The site on this acylphosphatase poses a problem of mixed chemistry. A helix displays aromatic rings beside polar and basic side chains, and the neighboring loops add valine, proline and leucine. A binder has to cover the nonpolar surface while leaving polar groups with a partner or with access to water. Our binder is a nanobody (VHH) of 123 residues. All structures and binding outcomes here are computed predictions, not measurements.

Target sequence: MVKTKLFVHGHVQGVGFRYYAQTKAIHRNIKGFAKNMDNGSVEIVAEGETRQLEAFIDDMKKGSPLAKVKDIEQTECSEEETFSAFDIRY

Starting nanobody: QVQLQESGGGLVQAGGSLRLSCAASGQTSSVELMGWFRQAPGKEREFVALIISINGNTYYADSVQGRFTISRDNAETTVYLQMNSLKPEDTAVYYCAALALDPDDPGESEYYWGQGTQVTVSS

Predicted starting complex, target first:
Amino acid sequence: MVKTKLFVHGHVQGVGFRYYAQTKAIHRNIKGFAKNMDNGSVEIVAEGETRQLEAFIDDMKKGSPLAKVKDIEQTECSEEETFSAFDIRY
Amino acid sequence: QVQLQESGGGLVQAGGSLRLSCAASGQTSSVELMGWFRQAPGKEREFVALIISINGNTYYADSVQGRFTISRDNAETTVYLQMNSLKPEDTAVYYCAALALDPDDPGESEYYWGQGTQVTVSS
Repeated sequence: MVKTKLFVHGHVQGVGFRYYAQTKAIHRNIKGFAKNMDNGSVEIVAEGETRQLEAFIDDMKKGSPLAKVKDIEQTECSEEETFSAFDIRY
Repeated sequence: QVQLQESGGGLVQAGGSLRLSCAASGQTSSVELMGWFRQAPGKEREFVALIISINGNTYYADSVQGRFTISRDNAETTVYLQMNSLKPEDTAVYYCAALALDPDDPGESEYYWGQGTQVTVSS
């Protein structure tokens, strides 16, 4: 299991993106959360098997139909929290 | 492949209600989510509401929260949008959308759209 943090930049709020992320996470057995940030980006904490996590990141690059993903910043995740699901956080 | 057909649009006075329907056909077992989007004249298409197939969770745009309700039938092939307390700002073409798995490229999903149904809310 690998854990990573993503910041998804672009036109990604108000377009159903967090729910698209949750759908793909469920399909790929990814745990964590998606959260809208005040700066307009979406923060994603994702935990899963390496190959599935890579596929999930590719899903985020593709985005929901109305999202315009400009960039995905991937950083080390220092979260010690373990996850049982992929949640939408506020 | 998934095919989507919307119905239920029309003309209604402000404060009124409408119920939209979207019937899915084809490979409906591959659908991961269904939802509603809308496009007003001269504006970009925007998210309205959706329901996730596997868990039934529903989500709404802030502008419709508390006024619109998305639901589905027992067979889970038809999705409804109950629109209450309609405002002139809700005037738009409403599109049904589905995200479904691509059987030819495992792990990939494709979006499918209906043709749209016009909702007009007069003041």

Numbering runs sequentially along each chain and follows no antibody scheme. In the starting model, the nanobody's CDR1 and CDR2 loops lie against the target helix from Tyr19 to Ile26. CDR3 reaches both that helix and the target's Lys62, Ser64 and Pro65, while framework residues cover the target loops around Val15 and Leu66. Each variant is built on the running best, initially this design.

## Variant 1: Thr58 to Ala

Thr58 to Ala on the binder raises predicted binding over the starting design. Neither side chain at this CDR2 position makes a lasting contact with the target, so the contacts do not explain the gain. Ala58 is carried forward.

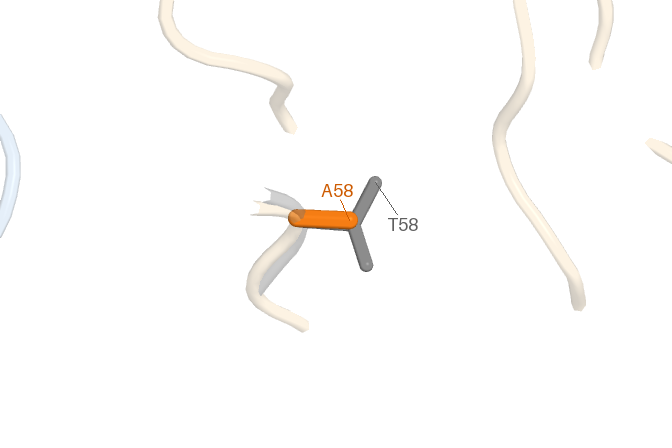
Thr58 to Ala, with the old side chain gray and the new one orange; target residues, blue in close-ups, are too distant to appear here. In every panel, a dashed line is a polar contact in that particular model; the text counts only contacts that most of the models share.

## Variant 2: Leu50 to Tyr

With Leu50 to Tyr, predicted affinity is diminished versus the running best. Leu50, in CDR2, rests against the target's Tyr19. Tyrosine keeps that contact and also reaches the target's Gly16, but binder Glu32 comes away from target Thr23. The larger ring may shift how the nanobody sits, and leucine stays.

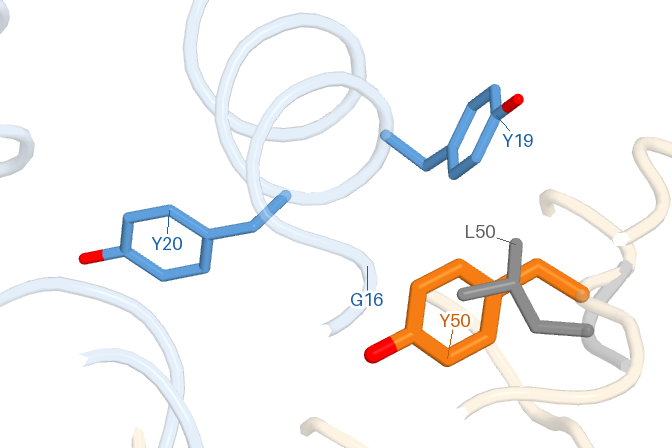
Leu50 to Tyr, with the target's Gly16, Tyr19 and Tyr20.

## Variant 3: Tyr59 to Trp

The effect of Tyr59 to Trp is a large reduction in modelled target engagement. Tyr59, in CDR2, lies against the target's Tyr19 and Ile88 and hydrogen bonds to its Gln22. Tryptophan is bulkier and lacks the hydroxyl, which could spoil that fit, but the variant yields no reliable pose to inspect.

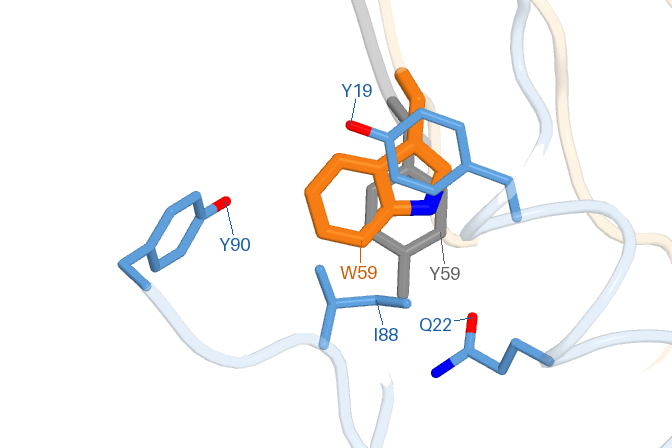
Tyr59 to Trp, with the target's Tyr19, Gln22, Ile88 and Tyr90.

## Variant 4: Ile52 to Leu

Ile52 to Leu in CDR2 brings predicted binding down. Both isomers touch the target's Gln22, but the salt bridge from binder Glu32 to target Lys24 disappears, as does the contact of binder Leu99 with target Tyr20. Moving a methyl branch seems enough to disturb other parts of the interface.

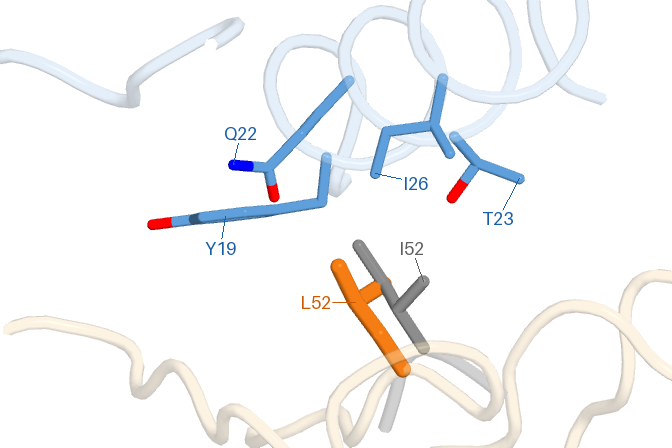
Ile52 to Leu, with the target's Tyr19, Gln22, Thr23 and Ile26.

## Variant 5: Leu33 to Ile

Leu33 to Ile leaves expected affinity below the running best. Leu33, in CDR1, sits against the target's Thr23, whereas the isoleucine variant cannot be placed with confidence. Branching next to the backbone may suit this position poorly, though there are no new contacts to confirm it.

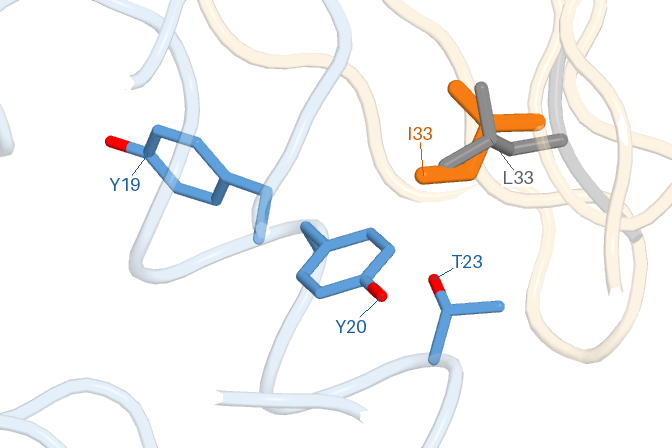
Leu33 to Ile, with the target's Tyr19, Tyr20 and Thr23.

## Variant 6: Ser109 to Thr

After Ser109 to Thr, computed target engagement is comparable to the running best. Either hydroxyl side chain at this CDR3 position hydrogen bonds to the target's Lys24. Binder Glu32, Leu101 and Gly107 lose their respective contacts with target Thr23, His27 and Arg28, at no evident cost. With no gain, serine stays.

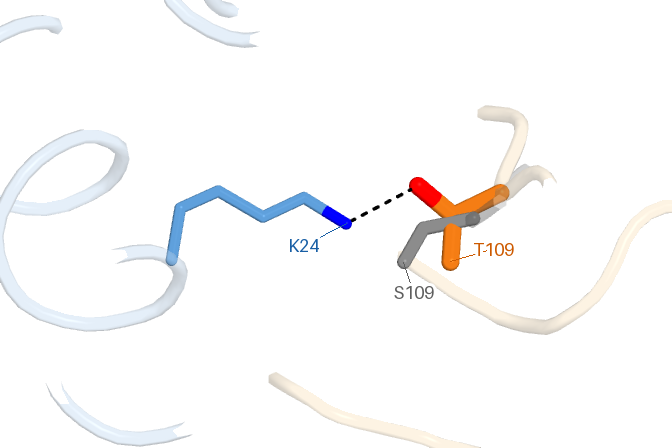
Ser109 to Thr, with the target's Lys24.

## Variant 7: Glu32 to Leu

Glu32 to Leu in CDR1 moves predicted binding up. Glutamate touches the target's Thr23 and forms a salt bridge with its Lys24. Leucine keeps the former contact and gives up the latter, while binder Ser109 gains a backbone hydrogen bond to target Lys62. A salt bridge must repay the cost of stripping water from its charges, and this one may be worth less than nonpolar packing. Leu32 joins Ala58 in the running best.

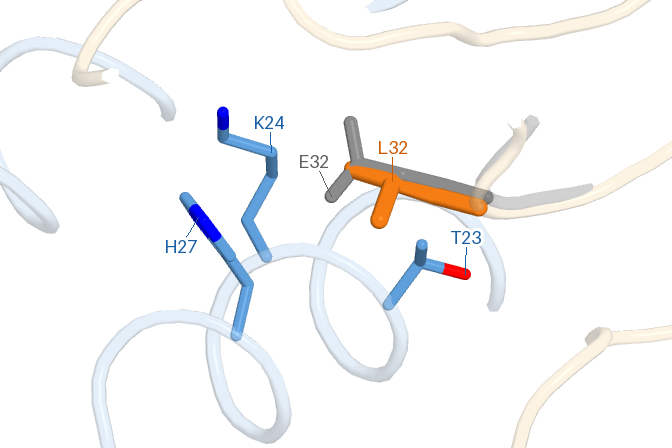
Glu32 to Leu, with the target's Thr23, Lys24 and His27.

## Variant 8: Leu32 to Phe

With Leu32 to Phe, predicted affinity is greatly diminished. Phenylalanine still meets the target's Thr23, and binder Pro106 now touches target His27. However, binder Ile52 and Tyr59 stop packing against target Gln22, and the new backbone bond to target Lys62 is lost. The ring probably takes up too much room, displacing CDR2.

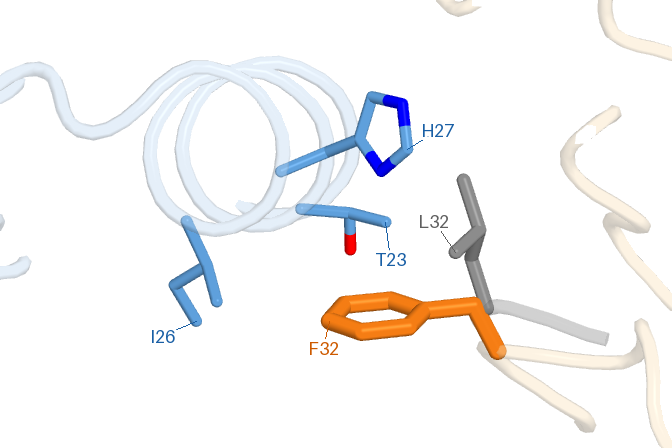
Leu32 to Phe, with the target's Thr23, Ile26 and His27.

## Variant 9: Leu32 to Phe and Leu101 to Ile

Together, Leu32 to Phe and Leu101 to Ile sharply reduce modelled engagement. In the running best, these CDR1 and CDR3 leucines touch the target's Thr23 and His27 respectively; the variant has no dependable pose. Phe32 is already costly alone, so we cannot tell what Ile101 contributes. Both leucines stay.

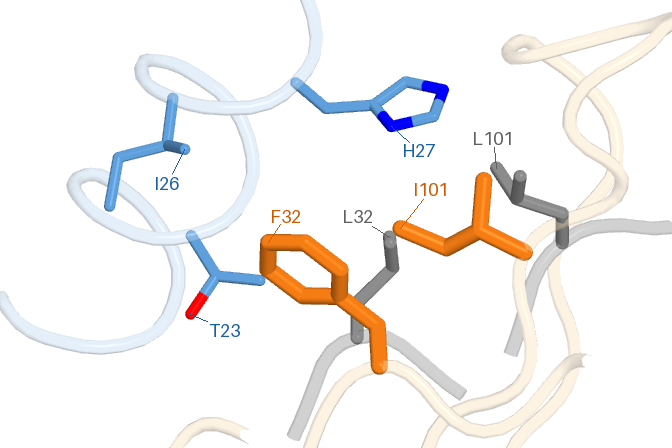
Leu32 to Phe and Leu101 to Ile, with the target's Thr23, Ile26 and His27.

## Variant 10: Tyr59 to Asn

Tyr59 to Asn on the binder lowers predicted binding. Asparagine still touches the target's Tyr19 but loses its Ile88 and Gln22, including the hydrogen bond. The surroundings rearrange: binder Ile52 and Asn57 meet target Tyr19 as binder Phe47 leaves it, and binder Leu50 meets target Gly16. These additions apparently cannot replace the reach of tyrosine.

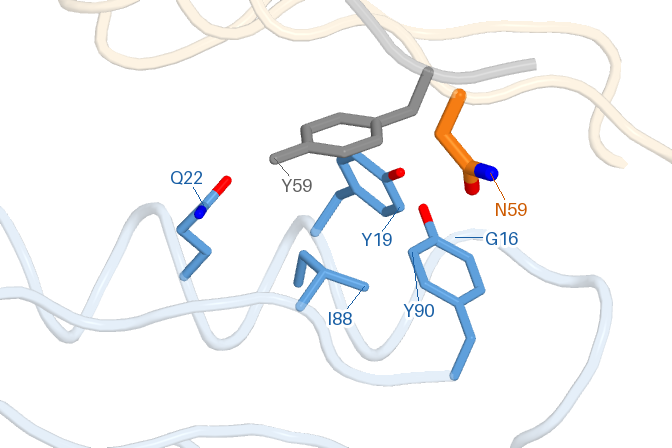
Tyr59 to Asn, with the target's Gly16, Tyr19, Gln22, Ile88 and Tyr90.

## Variant 11: Asn57 to Tyr

For Asn57 to Tyr, expected affinity falls short of the running best. Asn57, in CDR2, only grazes the target's Gln22, and tyrosine finds no stable partner. So small a change in contacts does not clearly account for the loss.

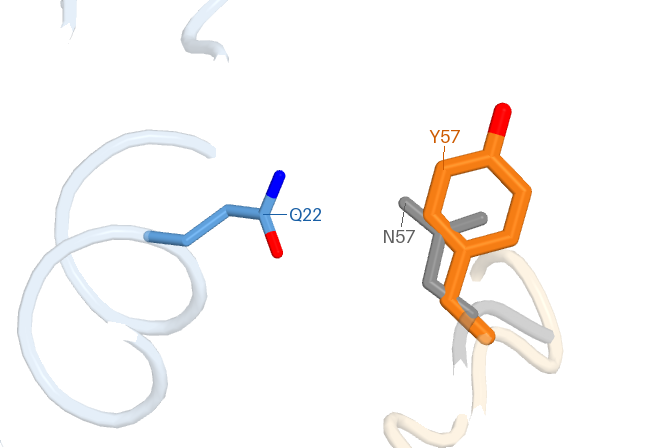
Asn57 to Tyr, with the target's Gln22.

## Variant 12: Tyr59 to Trp

Tyr59 to Trp, now in a binder carrying Leu32, again greatly reduces computed engagement. This time there is a pose to read. Tryptophan keeps the target's Tyr19 and Ile88 but neither packs against nor hydrogen bonds to its Gln22, and binder Ser109 loses the backbone bond to target Lys62. Taken with the asparagine result, this suggests that tyrosine's value lies in combining a well-sized ring with a well-placed hydroxyl.

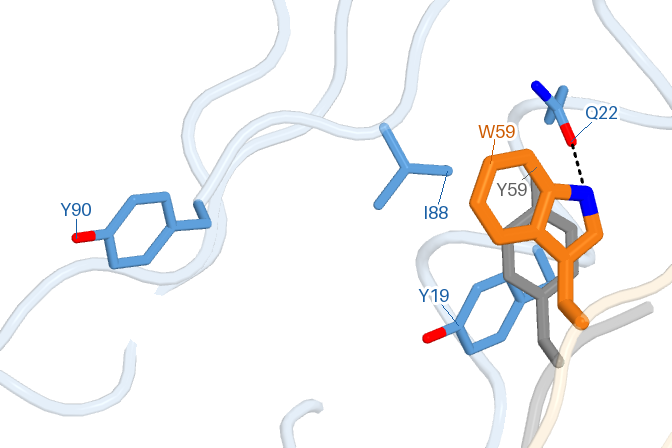
Tyr59 to Trp, shown among the target's Tyr19, Gln22, Ile88 and Tyr90.

## Variant 13: Leu50 to Ala

Leu50 to Ala takes predicted binding down. Alanine no longer reaches the target's Tyr19. Binder Leu33 picks up a contact with that ring, but the backbone bond from binder Ser109 to target Lys62 goes. Since tyrosine also fares worse here, position 50 seems to need contact without excess bulk.

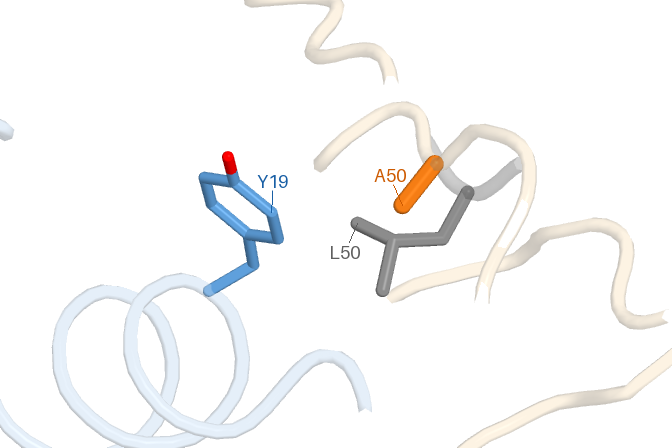
Leu50 to Ala, with the target's Tyr19.

## Variant 15: Ile52 to Arg and Leu101 to Ile

With Ile52 to Arg and Leu101 to Ile, predicted affinity drops far below the running best. The original residues touch the target's Gln22 and His27 respectively, and the variant gives no trustworthy pose. A long, positive side chain may be unwelcome beside a helix that already bears basic residues, but neither mutation is tested alone, so the cause stays open.

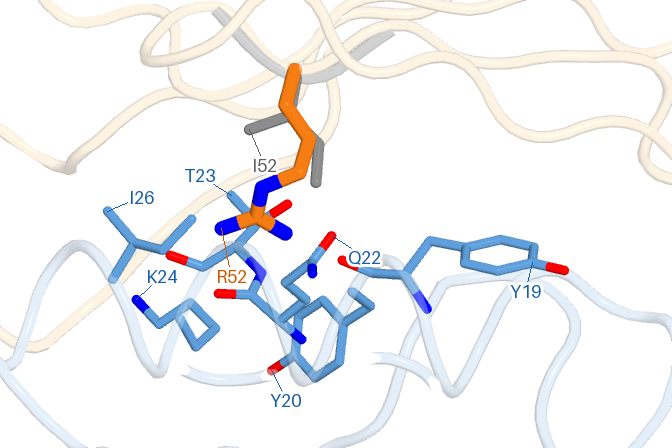
Ile52 to Arg, with the variant laid onto the earlier design's pose beside the target's Tyr19, Tyr20, Gln22, Thr23, Lys24 and Ile26.

## Variant 15: Tyr111 to Phe

The effect of Tyr111 to Phe is improved modelled engagement. In the running best, this CDR3 tyrosine lies against the target's Ser64 and Pro65; phenylalanine lies against the target's Tyr20 and Pro65. Removing the hydroxyl plausibly lets the ring settle between those largely nonpolar side chains. Phe111 is carried forward.

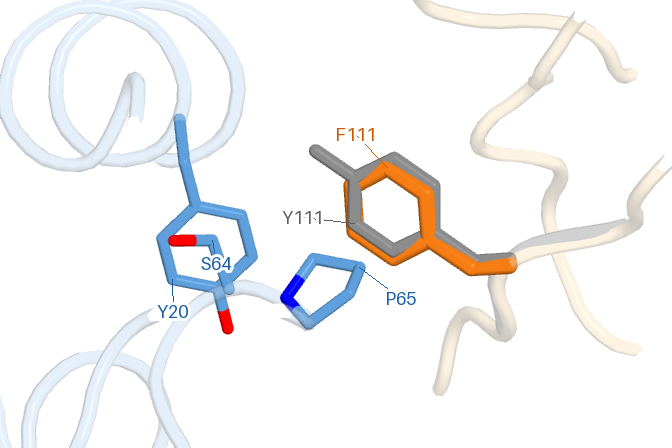
Tyr111 to Phe, with the target's Tyr20, Ser64 and Pro65.

## Variant 16: Leu50 to Pro and Ile54 to Ala

Leu50 to Pro and Ile54 to Ala, both in CDR2, together raise predicted binding. Proline keeps the contact with the target's Tyr19, consistent with a need for compact nonpolar packing there. Ala54 only brushes the target's Ile26, which isoleucine leans on. The contacts offer no clear reason for the gain, and neither mutation can be credited alone. Both are kept.

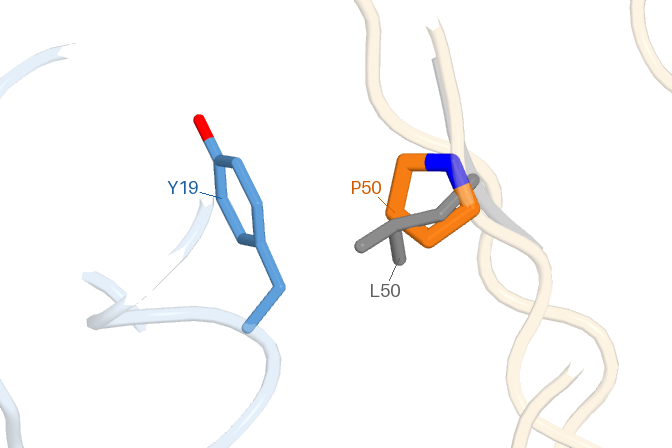
Leu50 to Pro, with the target's Tyr19.

## What this target wants

The best design carries Leu32, Pro50, Ala54, Ala58 and Phe111. It is predicted to bind far better than the start, with a confidently modelled interface.

Final nanobody: QVQLQESGGGLVQAGGSLRLSCAASGQTSSVLLMGWFRQAPGKEREFVAPIISANGNAYYADSVQGRFTISRDNAETTVYLQMNSLKPEDTAVYYCAALALDPDDPGESEFYWGQGTQVTVSS

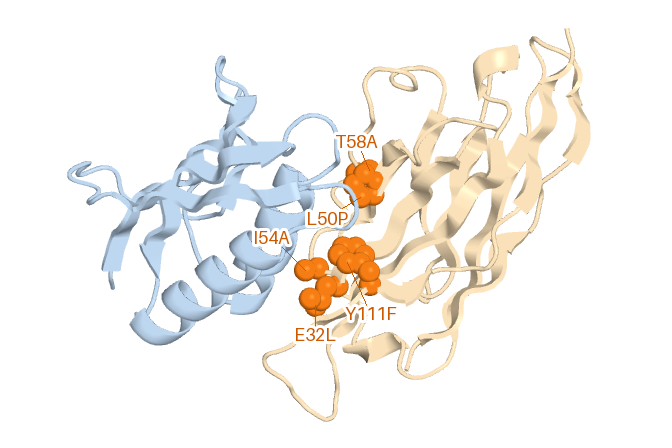
The whole final complex, with the target pale blue, the binder pale orange and the side chains that differ from the start as orange spheres.

The predictions favor moderately sized nonpolar side chains along the target helix: binder Leu32 on target Thr23 and His27, with binder Pro50, Ile52, Leu99 and Leu101 on target Tyr19, Gln22, Tyr20 and His27 respectively. They favor tyrosine at binder position 59, spanning the target's Tyr19 and Ile88 while hydrogen bonding to its Gln22, and phenylalanine at 111, against the target's Tyr20, Ser64 and Pro65.

The framework aromatics Phe37, Phe47 and Trp113, never varied here, cover the target's loops. CDR3 supplies partners for the basic residues: binder Gly107 and Ser109 hydrogen bond to target Arg28 and Lys24, and target Lys62 takes a backbone hydrogen bond with binder Ser109 and a salt bridge with binder Glu110.

On the binder, the predictions disfavor aromatic bulk at 32, 50 and 57, alanine at 50, tryptophan or asparagine at 59, and exchanges between leucine and isoleucine at 33 and 52. At this site, a side chain's shape appears to matter as much as its hydrophobicity.